# Reviewing a nanobody against a YCII-related protein

A phenylalanine on one of the target's helices marked the site, offering an aromatic ring where the binder's CDR1 and CDR3 loops met. The target was the YCII-related domain-containing protein of Leptospirillum ferrooxidans, and the binder was a 119-residue nanobody. Every structure and binding outcome described here was computed, and none was measured.

Target sequence: MVLYTVVIRYAKSREEVGAVVESHRAYLDGFIENGMLLASGPLETGDGGILWVRANSRESLMEMIEGDPYSLSGVAEFSVLGFDVKKLAPGMVSTLSV

Starting nanobody: QVKLEESGGGLVQAGRSLRLSCAASEHLDSLFLMGWFRQAPGKERESVAVIIIDKDSTSYADSVKGRFTISRDNAKKTLYLQMNSLKPEDTAVYYCAAMEGSDPRWSSWGQGTQVTVSS

Backbone model:
């Protein structure tokens, strides 16, 4: 099983990002509700965020990114790290087996 | 899977307007996202505008913001793209797409409609 970590780095001012953040959160909320976004939150450095995503392929994940308000507005850059899951905590097995 | 069909493309002078339509085979409220994408010759496909259906929340690429407006008519099962102040750079094949929510993939695409903007 492959999971994806998406690293978001802000590429514009706080004001410019702030104008888009509500739309971005609404976009992510839809993916939380659909079970595709497992977790998200701001970086400790305050200059971006992380998404933890389940997708059938890297191409599907890139299509999710392509529709993100942050991507459309150009306020952030995205880096994608896929990893092959070799170990899971017991509680995660049922969450990820659907 | 929803079927999508674009119309309304054509040849237009710079500074003029066009309105694209995307007819869907299903009620739009059954979809998660819809969007407009475009691909110019020799270039990668790019997203133009996206709408979150249940929230009516819209987002636009910087290159079209203030000029293009995405909207919809539920009764007609139709998504629109109003394109004002067209520039030669807007020349592309325009595609309507939908995401139905089982995977974060734009799973349904129209065949595209050509927009050509002459200077």

Numbering runs sequentially along each chain and follows no antibody scheme. In the starting model, CDR1 covered that ring, the target's Phe31, along with nearby Tyr27. CDR3 reached across the target's Met36, Asn56, Ser60, Glu63 and Met64, while CDR2 met its Ala26, Pro69 and Leu72. The binder's framework added salt bridges, from Arg45 to target Glu66 and from Asp62 to target Lys12.

A script chose the swaps, all in the binder. Each variant was made from the best design so far, the baseline, and compared with it.

## 1. S59W/R105I

The binder's Ser59, in CDR2, rested against target Pro69, and its Arg105, in CDR3, lay along target Ser60 and Glu63. With S59W/R105I, predicted affinity fell. The variant could not be placed reliably on the target. Tryptophan may have been too bulky, or isoleucine a poor match for polar neighbours, but the two effects could not be separated.

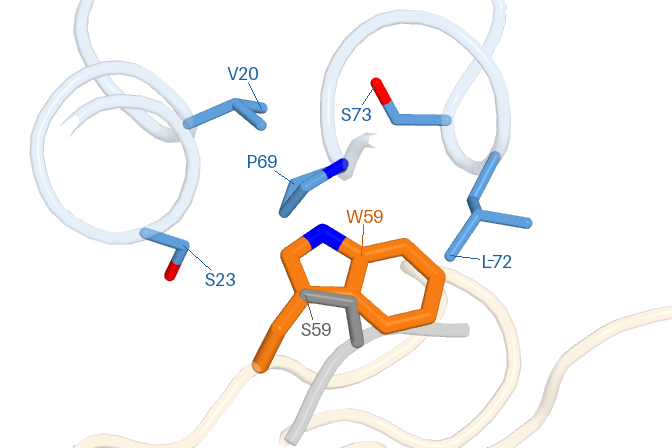
S59W, with the old side chain in gray, the new one in orange, and target residues including Pro69, Leu72 and Ser73 in blue. These views use one predicted model apiece and draw its polar contacts as dashes; only those that persist from model to model count as bonds in the text.

## 2. S102K

Ser102 in the binder's CDR3 only grazed target Met36. Evaluated with lysine there, the binder was predicted to bind more weakly than the baseline. No dependable arrangement emerged, though a long, charged side chain plausibly fitted badly beside the nonpolar methionine.

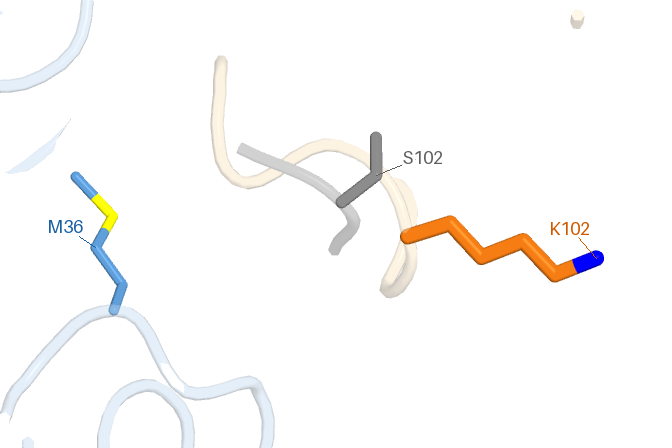
S102K beside the target's Met36.

## 3. D103A

The binder's Asp103, in CDR3, sat against target Asn56, hydrogen bonding to its backbone and to target Ser60. The model output for D103A was impaired binding, with an uncertain pose. Alanine's methyl group cannot accept hydrogen bonds, so the swap probably removed a polar anchor of the loop.

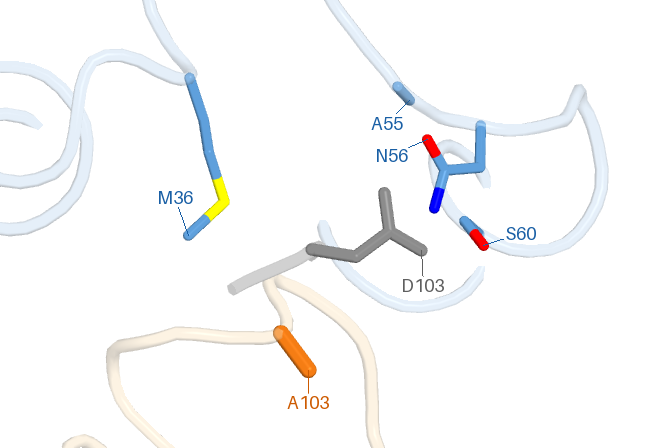
D103A laid onto the earlier design's pose, with the target's Met36, Ala55, Asn56 and Ser60.

## 4. S102G

This swap removed the side chain of the binder's Ser102, which lay at the edge of target Met36. With S102G, predicted affinity rose, and the variant became the baseline. Glycine made the same marginal contact, so the contacts did not explain the gain. Its wider range of backbone angles may have eased the turn of CDR3.

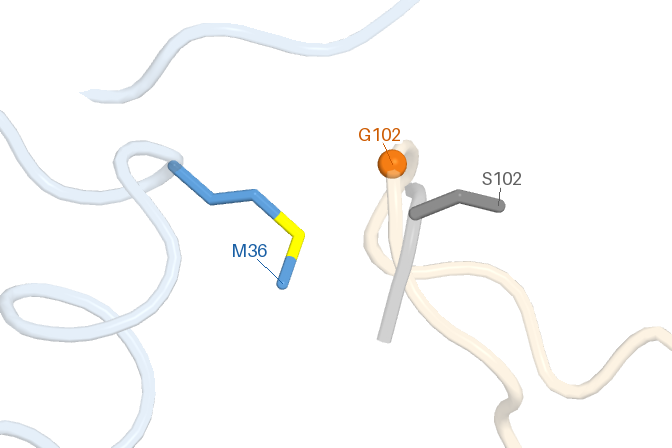
S102G next to the target's Met36.

## 5. F32T

The binder's Phe32, in CDR1, lay over target Gly30, Phe31 and Met36. The F32T variant was predicted to bind far more weakly than the baseline, and its position on the target was unresolved. A glycine leaves a flat spot on a helix that a ring can cover, and threonine was probably too small and polar to do that job.

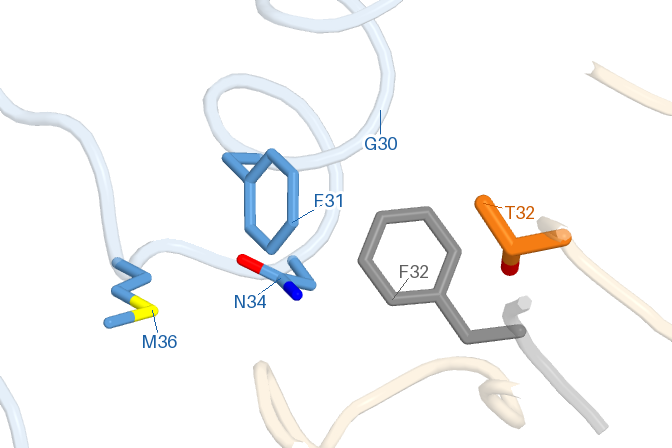
F32T with the target's Gly30, Phe31, Asn34 and Met36.

## 6. M99Q

Met99 in the binder's CDR3 leaned on target Phe31. For M99Q, the model returned greatly impaired binding and no trustworthy complex. Glutamine is about as long as methionine but ends in a polar amide, which may have been costly to bury beside an aromatic ring.

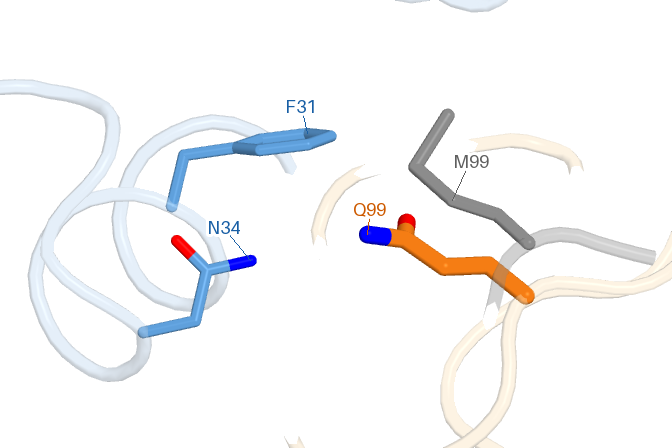
M99Q near the target's Phe31 and Asn34.

## 7. L33G/G102M

The binder's Leu33, in CDR1, nestled against target Tyr27 and Phe31, while its Gly102 skimmed target Met36. When the binder was modified through L33G/G102M, its computed affinity dropped sharply. No reliable pose was found. Lost cover for the aromatic pair, added bulk in the CDR3 turn, or both could have been responsible.

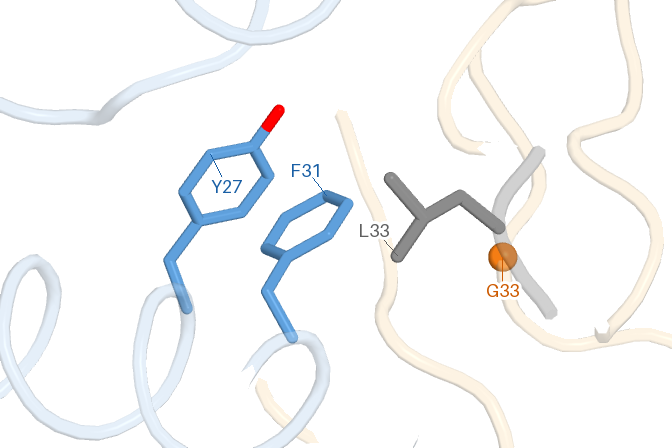
L33G facing the target's Tyr27 and Phe31.

## 8. S57L/R105P

The binder's Ser57, in CDR2, scarcely reached target Ala26, and its Arg105 now rested on target Ser60. Evaluated together, S57L/R105P gave stronger predicted binding than the baseline, and both swaps were carried forward.

Leu57 met target Glu22, and Pro105 settled among target Phe31, Met36, Ser60, Glu63 and Met64. The binder's Gly102 gained a backbone hydrogen bond to target Asn34, its Asp103 reached target Met36, and its Phe32 traded target Phe31 for Tyr27. Binder Val50 left target Gly67, and binder Asp54 no longer sat near the like charge of target Glu33. Proline's compact ring may have filled a largely nonpolar hollow while stiffening the loop, although this variant alone could not assign the credit.

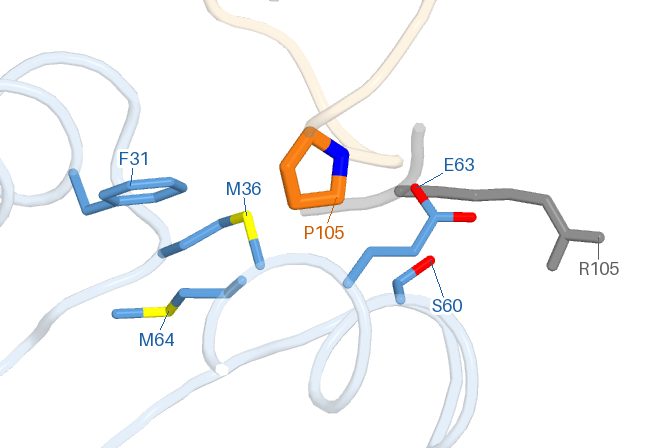
R105P among the target's Phe31, Met36, Ser60, Glu63 and Met64.

## 9. G101K/P105R

In CDR3, the binder's Gly101 brushed target Asn34, and its Pro105 occupied the hollow by target Phe31 and Met64. The model output for G101K/P105R was severely impaired binding, without a credible placement. Both swaps put long, positive side chains where small residues had been, and either might have distorted the loop.

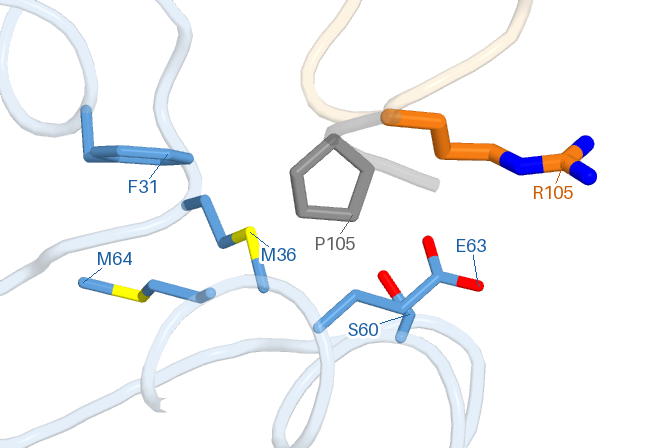
P105R with the target's Phe31, Met36, Ser60, Glu63 and Met64.

## 10. I52R

The binder's Ile52, in CDR2, pressed against target Ala26 and Tyr27. With I52R, predicted affinity fell steeply. Arginine hydrogen bonded to the backbone of target Ala26 but gave up the isoleucine's packing, and binder Phe32 also lost target Tyr27. The new bond apparently could not repay the loss of nonpolar contact on this helix.

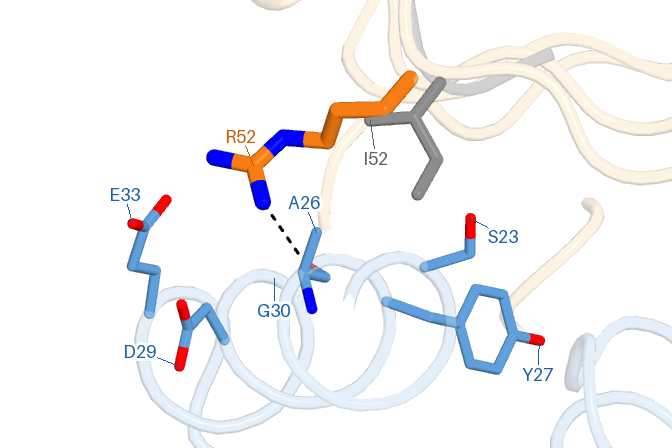
I52R along the target helix carrying Ser23, Ala26, Tyr27 and Gly30.

## 11. G102S

The backbone of the binder's Gly102 hydrogen bonded to target Asn34. Evaluated with serine restored, the binder was predicted to bind about as strongly as the baseline, which kept its glycine. Ser102 lost the bond and only grazed target Asn34 and Met36, while binder Lys55 gained contact with target Ala26. Glycine's earlier advantage seemed to depend on context, perhaps mattering less once Pro105 shaped the loop.

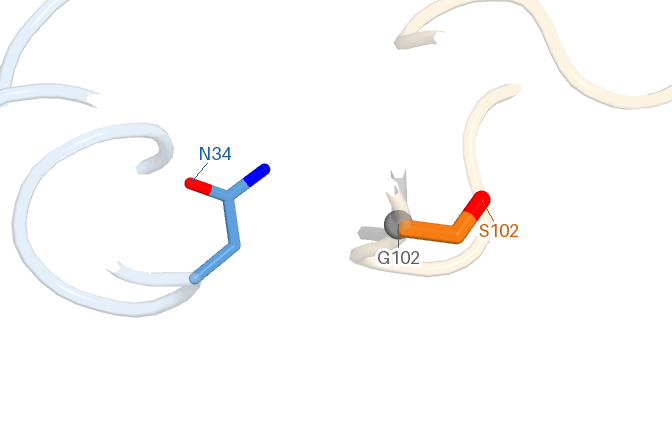
G102S beside the target's Asn34.

## 12. G102R/W106L

The binder's Gly102 bonded to target Asn34, while its Trp106, also in CDR3, hydrogen bonded with target Glu63 and lay against Glu63 and Gly67. For G102R/W106L, the model returned greatly impaired binding.

The pose shifted, leaving Arg102 in faint contact with target Asn34, and Leu106 with target Asn56 and Ser60. Among other rearrangements, binder Ile52 lost target Ala26, and binder Asp54 again approached the negative target Glu33. Leucine lacks tryptophan's broad ring and side-chain hydrogen bond donor, which may have loosened the loop, but the arginine could also have contributed.

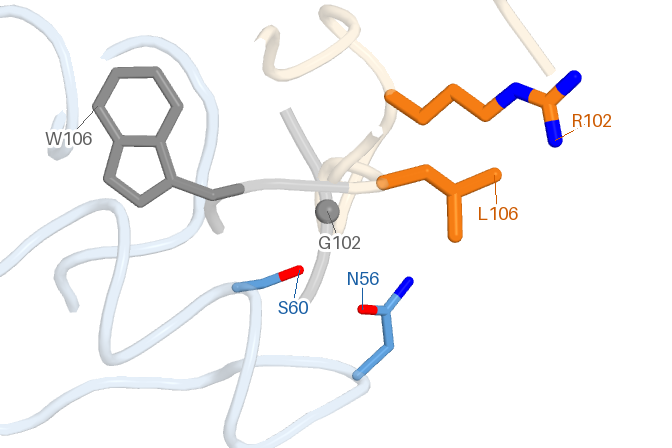
W106L and G102R, with the old binder laid onto the new pose, near the target's Asn56 and Ser60.

## 13. P105L

The binder's Pro105 touched target Phe31, Met36 and Met64, along with the polar Ser60 and Glu63. Once it was swapped for leucine, computed affinity dropped a long way, and the binding mode became uncertain. Leucine is also nonpolar, so proline's shape or backbone constraint probably mattered beyond simple hydrophobicity.

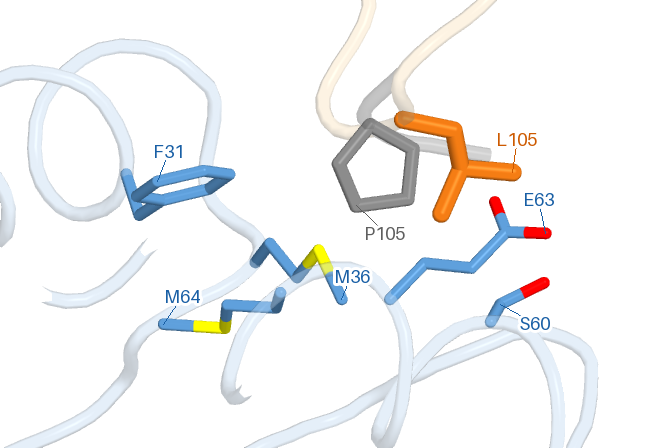
P105L amid target residues including Phe31, Met36 and Met64.

## 14. L57D

The binder's Leu57 lay against target Glu22. The L57D variant was expected to bind about as strongly as the baseline, and leucine stayed. Aspartate touched and hydrogen bonded to target Ser23, while binder Lys55 gained target Ala26 and binder Phe32 lost target Tyr27. At this polar edge of the site, a hydrogen bond seemed a fair trade for leucine's packing.

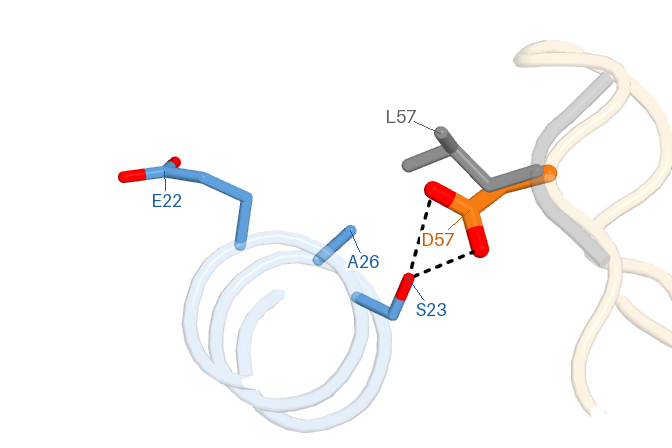
L57D with the target's Glu22, Ser23 and Ala26.

## 15. L57E

The same binder leucine, next to target Glu22, was swapped for glutamate. The model output for L57E was impaired binding. Glu57 also hydrogen bonded to target Ser23, but without aspartate's close packing. Binder Asp62 gained target Ser73, whereas binder Phe32 and Trp106 lost target Tyr27 and Gly67, respectively. Since aspartate carried the same charge and was tolerated, the extra length was the likelier problem.

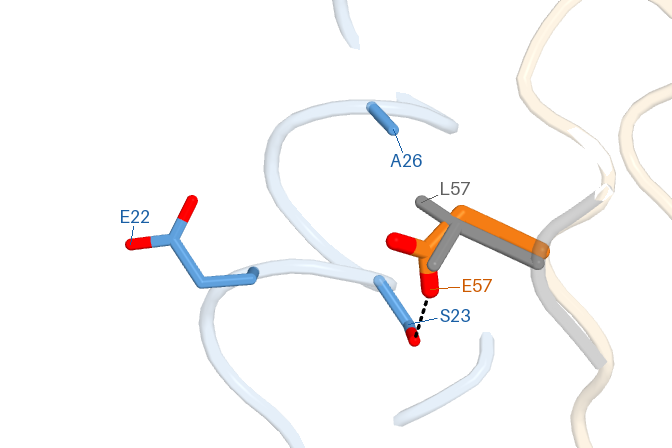
L57E near the target's Glu22, Ser23 and Ala26.

## 16. T58N/P105K

The binder's Thr58, in CDR2, just reached target Ser23, and its Pro105 sat in the hollow by target Phe31. With T58N/P105K, predicted affinity fell. Asn58 made no lasting contact, and Lys105 only skimmed target Ser60 and Glu63. Binder Leu57 lost target Glu22, binder Gly102 lost its bond to target Asn34, and binder Asp54 moved back toward target Glu33. This undid much of the rearrangement in variant 8, suggesting the loss of proline as a cause without isolating it.

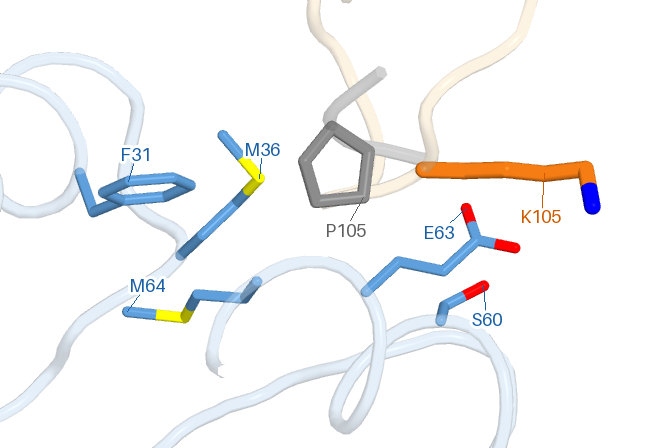
P105K with the target's Phe31, Met36, Ser60, Glu63 and Met64.

## 17. P105R

This swap returned the binder's Pro105, seated by target Phe31, Met36 and Met64, to the original arginine. Evaluated alone, P105R gave far weaker predicted binding than the baseline, with no convincing pose. Because Leu57 remained, the result isolated proline's importance in this background. It also showed that this swap was enough for a large loss without the lysine of variant 9.

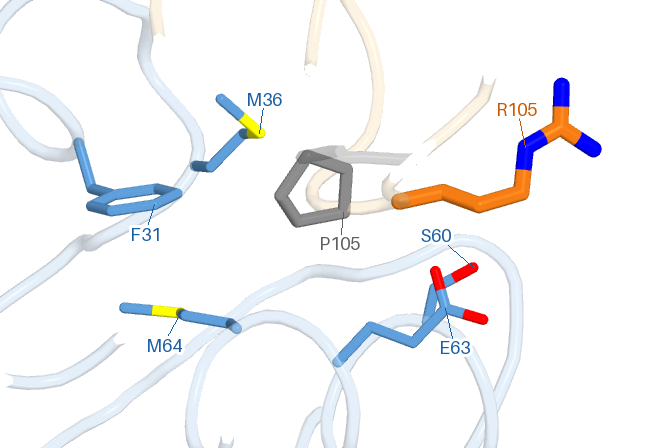
P105R beside target residues including Phe31, Met36 and Met64.

## 18. M99G

The binder's Met99 still leaned on target Phe31, and M99G removed its side chain. The model returned greatly improved binding, and the variant became the baseline.

Gly99 itself had no persistent contact with the target. However, binder Phe32 regained target Phe31, binder Val50 regained target Gly67, and binder Ile52 reached target Ser23. Backbone hydrogen bonds from binder Gly102, Asp103 and Trp106 to target Asn34, Asn56 and Glu63, respectively, were lost. Removing bulk may have let the surrounding residues settle closer. That would fit the loss with glutamine, which kept the bulk and added polarity, albeit on an earlier baseline.

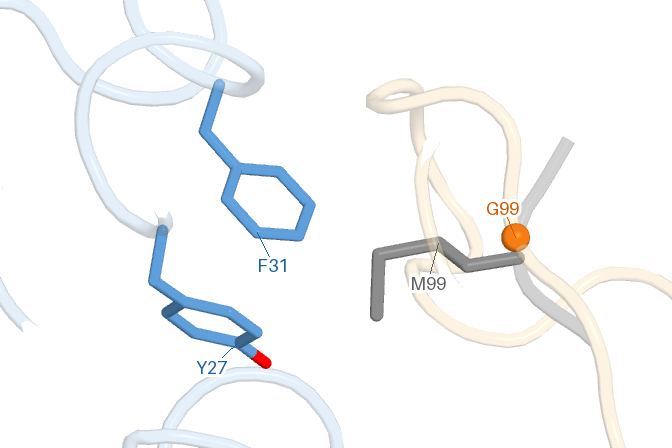
M99G facing the target's Tyr27 and Phe31.

## 19. P105I

In the new baseline, the binder's Pro105 kept its place among target Phe31, Met36, Ser60, Glu63 and Met64. With P105I, predicted affinity fell sharply, and the complex could not be modelled with confidence. Like leucine, isoleucine supplied nonpolar surface but presumably could not reproduce proline's compact fit or backbone geometry.

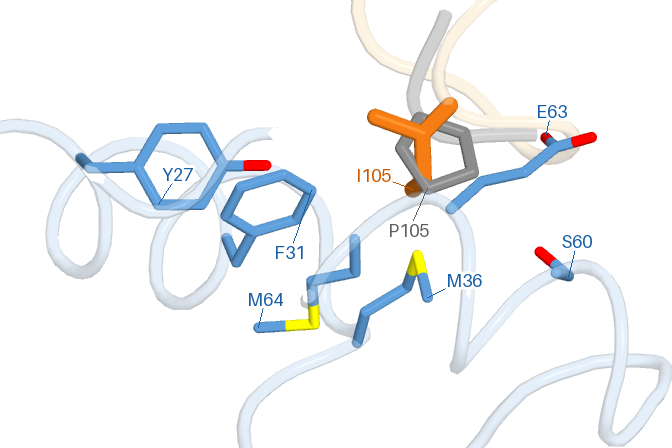
P105I among target residues including Tyr27, Phe31, Met36 and Met64.

## The resulting design

The best design was variant 18, which carried S57L/M99G/S102G/R105P relative to the start. It was predicted to bind far better than the starting nanobody, and its interface was modelled with confidence.

Final sequence: QVKLEESGGGLVQAGRSLRLSCAASEHLDSLFLMGWFRQAPGKERESVAVIIIDKDLTSYADSVKGRFTISRDNAKKTLYLQMNSLKPEDTAVYYCAAGEGGDPPWSSWGQGTQVTVSS

In the starting model, the binder's Pro104 had lain against target Phe31, Met36 and Met64. In the final one, Pro105 held that place, suggesting that CDR3 had slipped along by a residue. The backbone of binder Glu100 and Gly101 now hydrogen bonded to target Asn34.

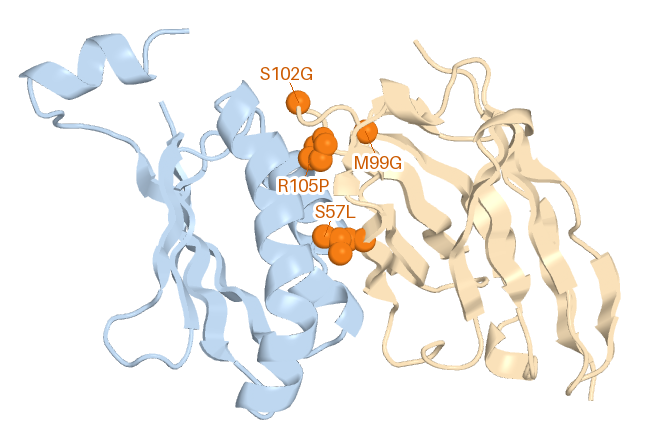
The whole final complex, with the target in pale blue, the binder in pale orange, and side chains that differ from the start as orange spheres.

## What the predictions favored

The clearest preference was for proline at binder position 105, against target Phe31, Met36 and Met64, where arginine, leucine and isoleucine were all much poorer. Around it in CDR3, the predictions favored glycine at 99, glycine or serine at 102, and aspartate at 103 to bond with target Asn56 and Ser60.

Over the target helix from Ala26 to Phe31, they favored an aromatic ring at binder position 32 and a nonpolar side chain at 52. The binder's Leu33 and Trp106 looked worth keeping, though each was changed only alongside another swap. Its framework salt bridges from Arg45 and Asp62 were present in both the first and final models but went untested. Binder position 57 was more forgiving, accepting leucine or aspartate, though glutamate fared worse.

The predictions disfavored polar swaps against the target's aromatic patch and bulky side chains in the CDR3 turn. Although the site carried several glutamates, every variant that introduced lysine or arginine was predicted to bind more weakly.